# Reading a nanobody interface with RecX, edit by edit

The target, bacterial RecX: MKIMDSFSNNTKKIGPPLNMAIKYLAYQPRTVYEIQEYLKKKGISEDFIKKIIEILLEKKYLDDRYFAKFFIETKAKHKPKSKFAFRYELKKKGINPSIIDAVLTHYDDQDLALKSVRPKIKTWHRLDNKTFKKKMMNFLRYRGFNYDICLATLTHFIESRD

The starting nanobody: QVQLQESGGGLVQAGGSLRLSCAASGSISSMIVLGWYRQAPGKEREFVAAIILKWKLLYADSVKGRFTISRDNAKNTVYLQMNSLKPEDTAVYYCAVELLGDDSGAYWGQGTQVTVSS

Backbone model:
């Protein structure tokens, strides 16, 4: 299958609703669910929505697996959260749980917790151990990490404060 | 109508690097697919890399991990960074684009030769 095949493909079949969907996708990354909801709000029939989704999938303009990977990679770089928190956010975007779990197999909650705290260590360096513990535990729980991960992360950095 | 001009090709030893550029005559912000293809002597043109809808990156398996596609909207330019080059990467490399709302298909550049010596 060629992504750019101008002589054998269906580009001449693009109608106004398909172009609406493509414009919506060009603005920012979208999931299949988000395109479906967008087209429903525009009054497009379910049968026509199904045809549009099939075209967008074939053209690789929609790809929920790629979306999930991109979303997590971007978030893990800038604002690491637990795998539970990532799963919750992606489910809200309508991505199939089996896709979410497959992408998340590449991540480890201990590594994510360490990465999330590392920028904060310099901010907290002058705090006494009691205040340091409280701030770190609250921060990690807000990011969705379970108690055992929070404790292991705290132990790692407490032992290195000297 | 979009005109594309590739540059940056040449002769390089195996293991070396090259960076290809593709300058577009129109704004690349309206381009929904930006891609690189290549054609070796006696073979069909094959997909190398693409940026789809400004964010989705696709690579052929043969170049994954070695090649990186990127764009610079301000310069209306698409790049292909080619590292760890192999003799089998020898080909004419073509830049191609698709526009939003244009049914005429892809616009192609004239190509630039890349030759990797062993």
């Amino acid at each position: 299958m060629k992504i750019m095949d101008s002589f054998s493909n269906n580009t001449k079949k693009i109608g106004p609703p398909l172009n609406m969907a493509i414009k919506y996708l060009a603005y920012q990354p979208r999931t299949v669910y988000e395109i479906q909801e967008y087209l429903k709000k525009k009054g497009i029939s379910e049968d026509f929505i199904k045809k549009i989704i099939e075209i967008l999938l074939e053209k690789k303009y929609l790809d929920d697996r790629y979306f999930a990977k991109f979303f997590i990679e971007t978030k893990a770089k800038h604002k690491p959260k637990s795998k539970f928190a990532f799963r919750y956010e992606l489910k809200k975007k309508g991505i199939n749980p089996s896709i979410i779990d497959a992408v998340l197999t590449h991540y480890d909650d201990q590594d994510l917790a360490l990465k999330s705290v590392r920028p904060k260590i310099k901010t907290w360096h002058r705090l006494d151990n009691k205040t340091f513990k409280k701030k770190m535990m609250n921060f990690l729980r807000y990011r969705g990490f379970n108690y055992d991960i929070c404790l292991a992360t705290l132990t790692h950095f407490i032992e290195s404060r000297d | 109508q979009v005109q594309l001009q590739e540059s940056g090709g040449g002769l390089v030893q195996a293991g070396g690097s090259l960076r290809l550029s593709c300058a577009a005559s129109g704004s690349i912000s309206s381009m929904i697919v930006l891609g690189w293809y290549r054609q070796a002597p006696g073979k069909e043109r094959e997909f190398v890399a693409a940026i789809i809808l400004k964010w989705k990156l696709l690579y052929a398996d043969s170049v994954k991990g070695r090649f990186t596609i990127s764009r610079d909207n301000a310069k209306n330019t698409v790049y292909l960074q080619m590292n760890s080059l192999k003799p089998e990467d020898t080909a004419v490399y073509y830049c191609a684009v698709e526009l939003l709302g244009d049914d005429s298909g892809a616009y192609w550049g004239q190509g630039t030769q890349v030759t990797v010596s062993s």

The site combines the target's N-terminal loop (Ile3, Met4), helical surfaces around Ile22 and Tyr66, and a loop bearing Lys60, Tyr61 and Asp63. Numbering runs sequentially along each chain, without an antibody scheme, and edited residues always belong to the binder. Every structure and outcome here is a computed prediction, not a measurement.

## 1. Positions 98 and 102

With glutamine in place of Glu98 and tryptophan in place of Asp102, both in CDR3, the modelled interface improves. Asp102 had no stable partner, whereas tryptophan lies against target Lys12, Gly15, Leu18 and Asn19, and its backbone hydrogen-bonds to Asn19. Covering this helix plausibly outweighs position 98's lost hydrogen bond to target Tyr61. Both edits enter the current lead.

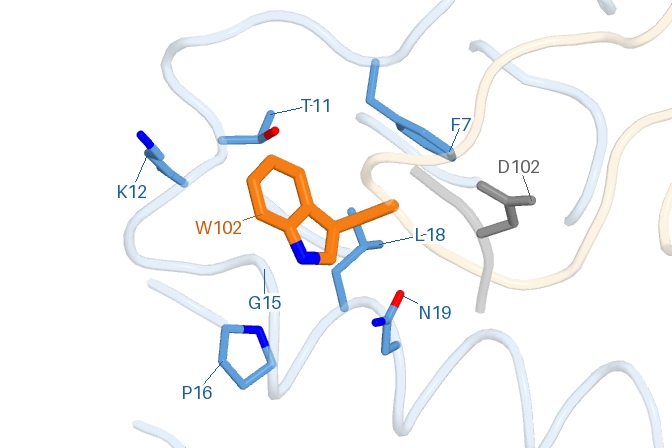
Tryptophan in place of Asp102 near target Lys12, Gly15, Leu18 and Asn19, with the old side chain gray, the new orange and target residues blue. The close-ups each come from a single predicted structure, whose polar contacts are dashed; the text goes by what most predictions agree on, which may be fewer bonds.

## 2. Positions 57 and 101

Valine in place of Leu57 (CDR2) and alanine in place of Gly101 (CDR3) leave the ranking essentially unchanged, and the lead stays. Position 57 keeps its hydrogen bond to target Tyr66, which uses the binder's backbone. Position 101 only grazes the target either way.

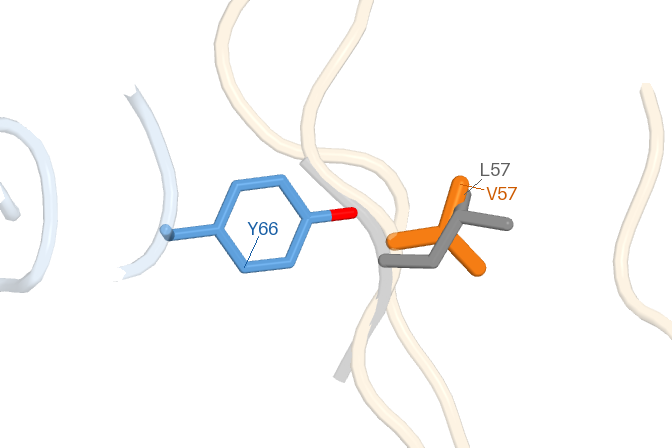
Valine in place of Leu57, beside target Tyr66.

## 3. Positions 32 and 56

Given tryptophan in place of Ile32 (CDR1) and leucine in place of Lys56 (CDR2), the variant ranks far lower, with no reliable pose. Ile32 rested on target Ile22 and Tyr61, where tryptophan may be too bulky. Leucine cannot reproduce lysine's hydrogen bond to the target's Lys60 backbone or its salt bridge with Asp63.

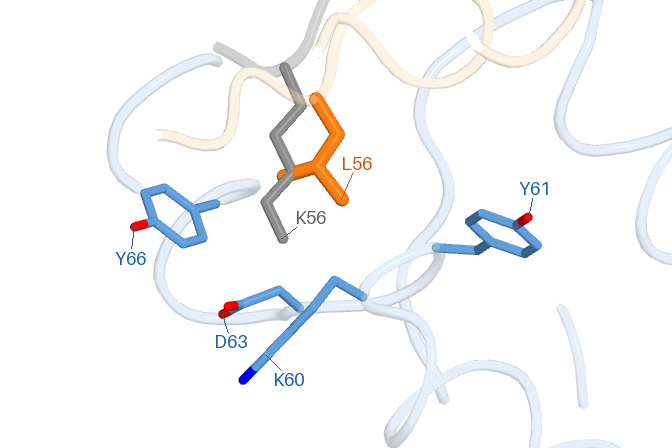
Leucine in place of Lys56, near target Lys60, Tyr61, Asp63 and Tyr66.

## 4. Positions 53 and 56

Phenylalanine in place of both Leu53 and Lys56, in CDR2, makes the modelled interface deteriorate. Phe53 retains target Leu25, Ala26 and Tyr61 and adds Ile22, which binder Ile32 loses. Phe56 keeps only target Tyr66, so the missing polar bonds may be the cost.

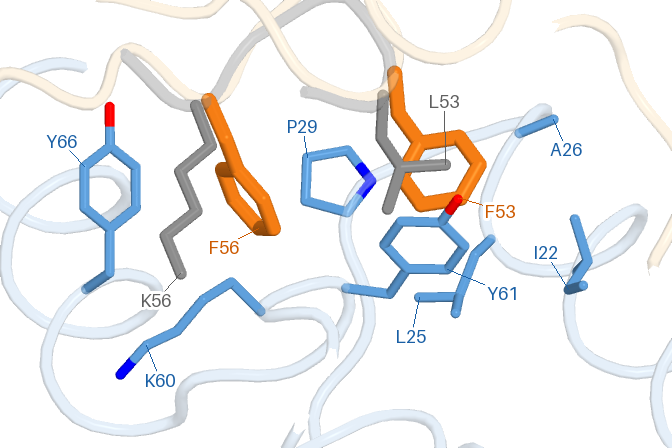
Phenylalanine in place of Leu53 and Lys56, near target Ile22, Leu25, Tyr61 and Tyr66.

## 5. Positions 53 and 101

Isoleucine in place of Leu53, with methionine in place of Gly101, ranks far lower. Position 53 loses target Ala26, Met101 remains peripheral, and binder Trp102 loses its backbone bond to target Asn19. Isoleucine branches nearer the backbone and may fit less well, but these modest changes do not fully explain the drop.

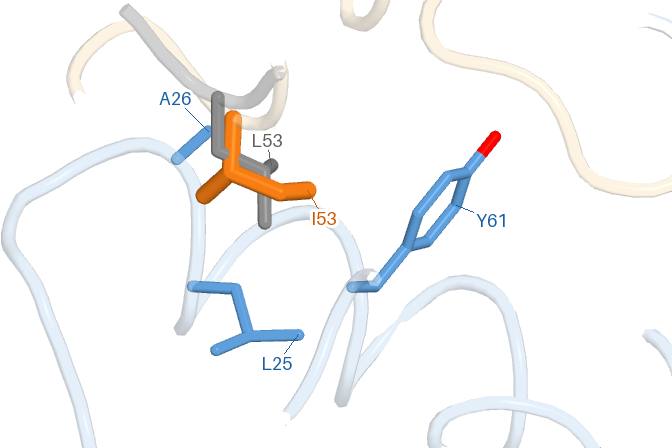
Isoleucine in place of Leu53, near target Leu25, Ala26 and Tyr61.

## 6. Positions 56 and 100

The ranking falls with isoleucine in place of Lys56 and alanine in place of Leu100 (CDR3). Position 56 again keeps only target Tyr66, while alanine is apparently too short to reach target Ile22 and Lys23 as leucine did. Either loss could contribute.

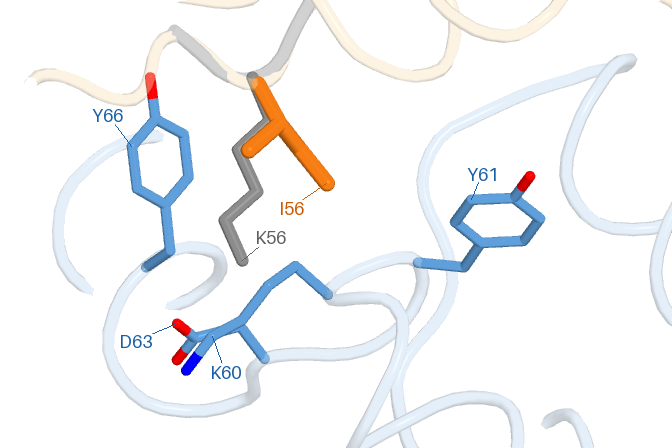
Isoleucine in place of Lys56, near target Lys60, Asp63 and Tyr66.

## 7. Positions 52 and 101

With tyrosine in place of Ile52 (CDR2) and alanine in place of Gly101, the modelled interface deteriorates sharply. Ala101 was tolerated in variant 2, which points to the tyrosine. It still meets target Ile3 and Tyr61, but binder Val33 loses target Ile3 and binder Trp108 loses target Met4, suggesting that the ring crowds the N-terminal loop.

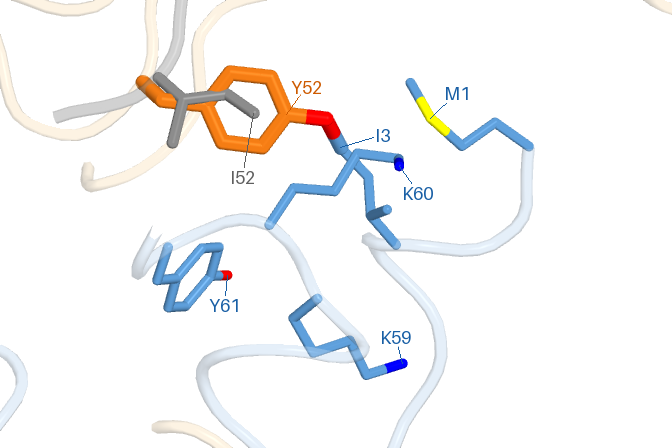
Tyrosine in place of Ile52, near target Ile3 and Tyr61.

## 8. Positions 55 and 56

Phenylalanine in place of Trp55 (CDR2) and valine in place of Lys56 rank far lower, yielding no dependable pose. Tryptophan spanned target Pro29, Tyr66, Phe67 and Phe70. A smaller ring may underfill that hydrophobic patch, although lysine's polar bonds are removed too.

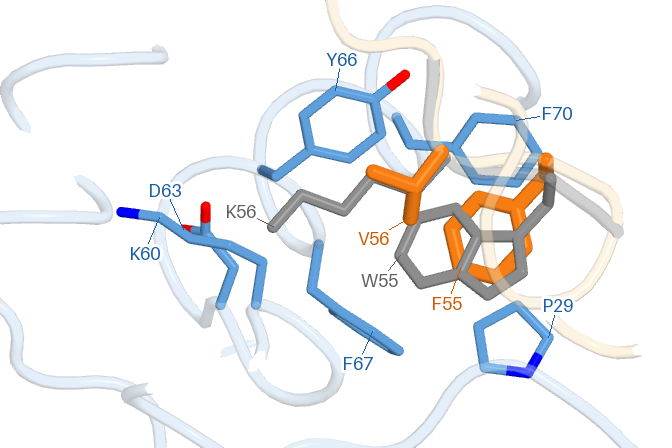
Phenylalanine in place of Trp55 and valine in place of Lys56, laid onto the earlier pose near target Pro29, Asp63, Tyr66, Phe67 and Phe70.

## 9. Positions 100 and 101

Valine in place of Leu100 and arginine in place of Gly101 make little difference to the ranking, so the lead stands. Valine keeps target Lys23 but gives up Ile22, and arginine only brushes target Asn19. Some shortening at position 100 seems tolerable.

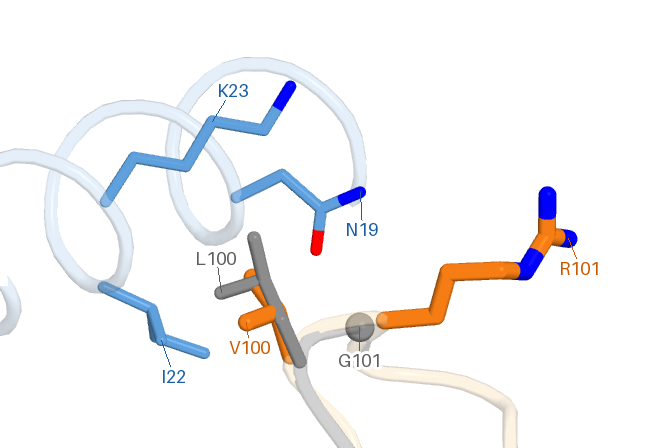
Valine in place of Leu100 and arginine in place of Gly101, near target Asn19, Ile22 and Lys23.

## 10. Positions 33 and 58

Glutamate in place of Val33 (CDR1) and tyrosine in place of Leu58 (CDR2) rank higher, and both pass into the current lead. Valine offered only nonpolar contact. Glutamate forms a salt bridge with target Lys59 and hydrogen bonds to Tyr61 and the Met4 backbone, partners that probably offset the cost of burying its charge.

Tyr58 keeps leucine's contact with target Lys60, adds Tyr66 and hydrogen-bonds to Asp63. Binder Lys56 loses its salt bridge with that aspartate but gains a bond to the target's Tyr61 backbone, so the bridge appears dispensable.

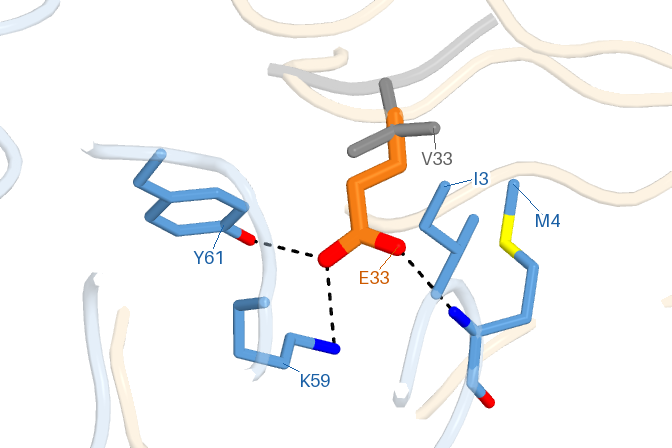
Glutamate in place of Val33, near target Met4, Lys59 and Tyr61.

## 11. Positions 52 and 53

Tyrosine in place of Ile52 and valine in place of Leu53 send the ranking far down. Tyr52 trades target Ile3 and Tyr61 for Lys60, and the shorter Val53 loses target Leu25 and Ala26. Binder Glu33 and Tyr37 lose their hydrogen bonds to the target's N-terminal backbone, again consistent with crowding.

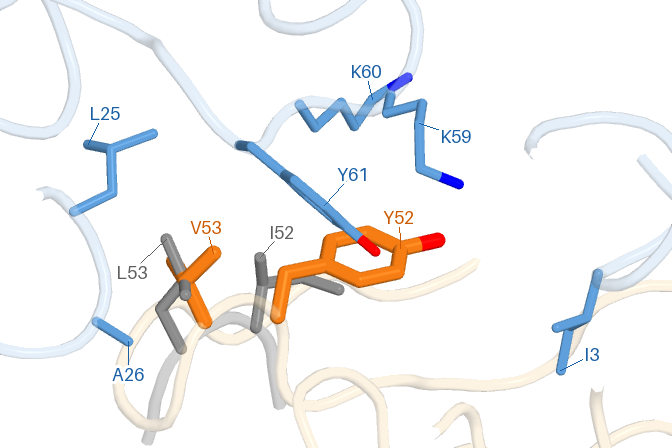
Tyrosine in place of Ile52 and valine in place of Leu53, near target Ile3, Leu25, Ala26, Lys60 and Tyr61.

## 12. Positions 58 and 97

The modelled interface deteriorates markedly with threonine in place of Tyr58 and alanine in place of Val97 (CDR3). Threonine holds none of tyrosine's partners, and binder Glu33 loses its bonds to target Met4 and Lys59. Val97 hardly touched the target, making position 58 the likelier cause, though an effect on the nanobody's fold is possible.

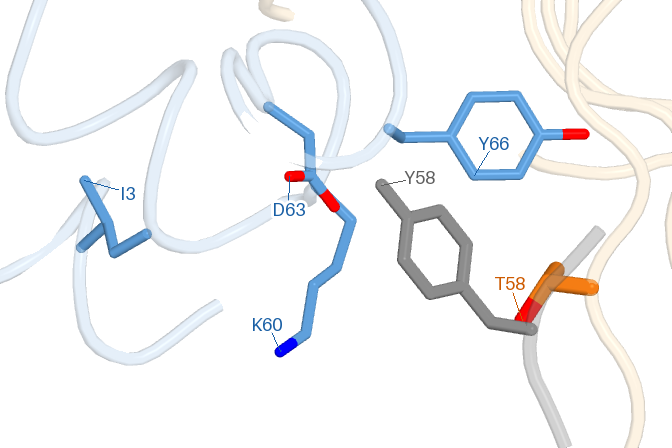
Threonine in place of Tyr58, near target Lys60, Asp63 and Tyr66.

## 13. Positions 58 and 102

Serine in place of Tyr58, together with valine in place of Trp102, ranks far lower. Serine merely skims target Ile3, so a hydroxyl without the ring's reach seems insufficient. Valine meets target Phe7, Gly15 and Leu18 but loses Lys12 and Asn19. Binder Trp55 also loses target Phe67 and Phe70.

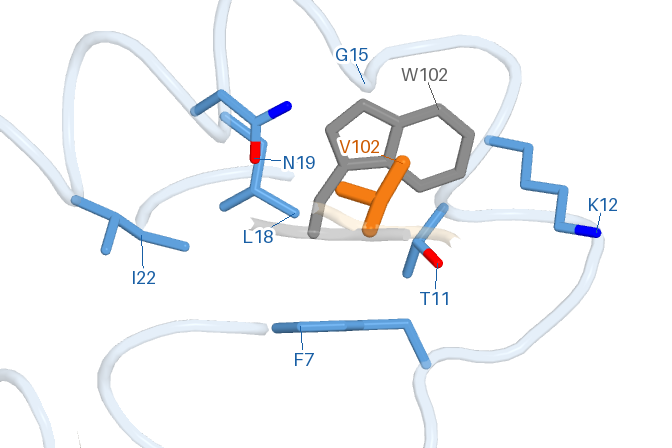
Valine in place of Trp102, near target Phe7, Gly15, Leu18 and Asn19.

## 14. Positions 58 and 102

Leucine in place of Tyr58 and aspartate in place of Trp102 restore the starting residues, and the variant ranks far lower. The pose shifts, leucine scarcely reaches target Lys60, and aspartate has no lasting contact. Glu33 and Gln98 remain but do not compensate, which supports a role for one or both aromatics.

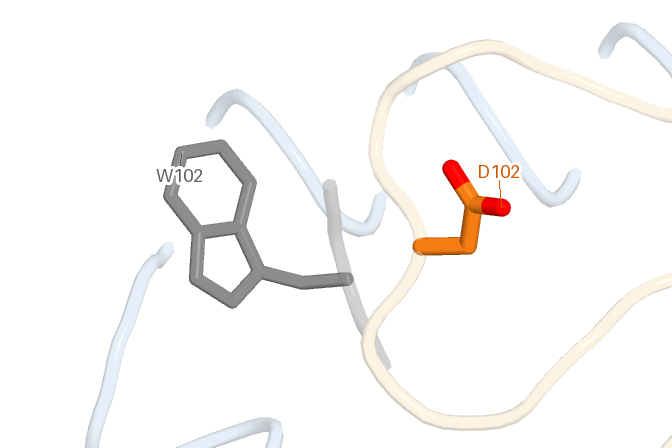
Aspartate in place of Trp102, with the old binder laid onto the new pose and no target residue close enough to draw.

## 15. Positions 101 and 104

With threonine in place of Gly101 and lysine in place of Ser104 (CDR3), the ranking holds about level and the lead is retained. The old residues only grazed the target near Phe7, and neither replacement engages it steadily, as expected at an interface's rim.

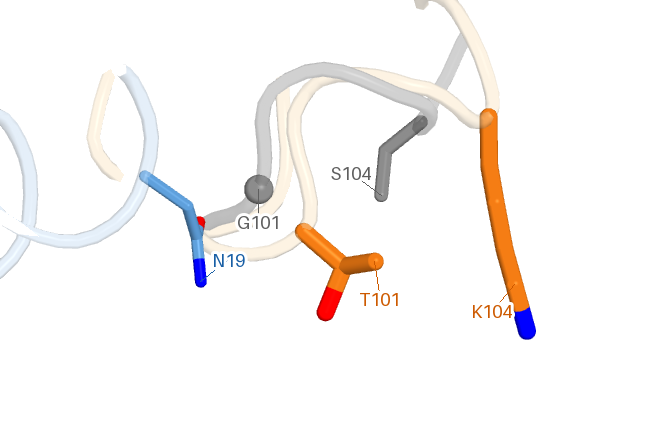
Threonine in place of Gly101 and lysine in place of Ser104, with target Asn19.

## 16. Positions 33 and 52

Methionine in place of Glu33 and serine in place of Ile52 rank far lower, and no trustworthy pose emerges. Methionine cannot form glutamate's salt bridge with target Lys59, while serine offers little nonpolar surface to target Ile3 and Tyr61. The two effects cannot be separated.

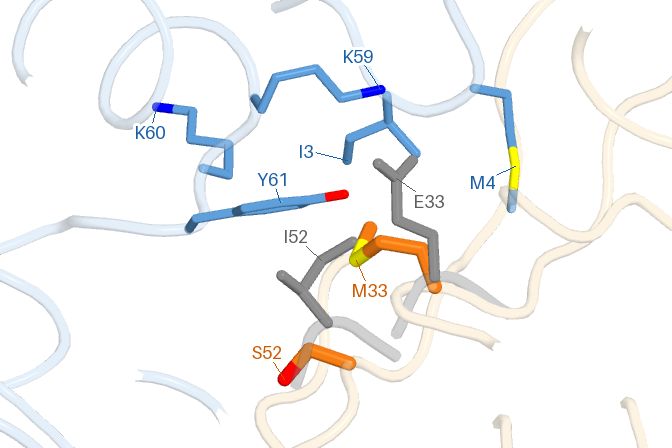
Methionine in place of Glu33 and serine in place of Ile52, laid onto the earlier pose near target Ile3, Met4, Lys59 and Tyr61.

## 17. Positions 57 and 106

The modelled interface improves with phenylalanine in place of Leu57 and proline in place of Ala106 (CDR3), and both are kept. Phe57 preserves the backbone bond to target Tyr66. Proline keeps target Met4 and adds Ser6, while binder Trp102 gains target Phe7. Proline may also stiffen CDR3, though neither edit is tested alone.

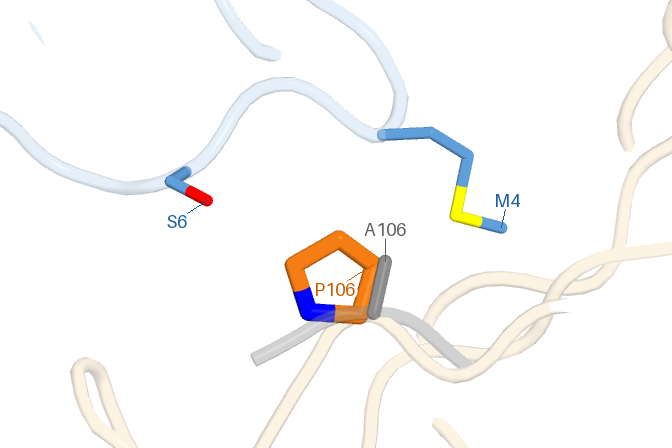
Proline in place of Ala106, beside target Met4 and Ser6.

## What RecX wants from a binder

Variant 17 is the best design, ranking far above the start with a confidently predicted interface. It carries the edits of variants 1, 10 and 17.

Its sequence: QVQLQESGGGLVQAGGSLRLSCAASGSISSMIELGWYRQAPGKEREFVAAIILKWKFYYADSVKGRFTISRDNAKNTVYLQMNSLKPEDTAVYYCAVQLLGWDSGPYWGQGTQVTVSS

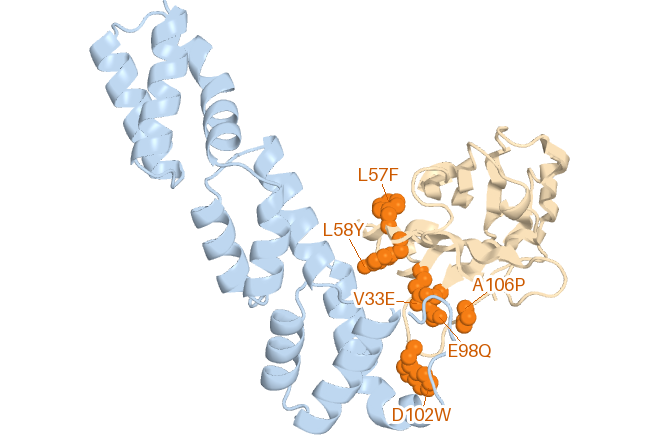
The final complex, with the target pale blue, the binder pale orange and side chains that differ from the start as orange spheres.

The predictions favor large aromatics at three binder positions: Trp55 on the target's Pro29 and Tyr66 patch, Tyr58 reaching target Lys60, Asp63 and Tyr66, and Trp102 along the target helix from Thr11 to Asn19. Around target Tyr61 they favor aliphatic Ile52 and Leu53, with Glu33 and Lys56 supplying polar bonds. Binder Tyr37, Phe47, Pro106 and Trp108 line the target's N-terminal loop, and position 100 appears to accept leucine or valine against target Lys23.

Positions 57, 101 and 104 look more permissive. Although the edits come in pairs, the predictions argue against shrinking the three aromatics, putting tyrosine or serine at 52, reshaping Leu53, or making position 56 hydrophobic.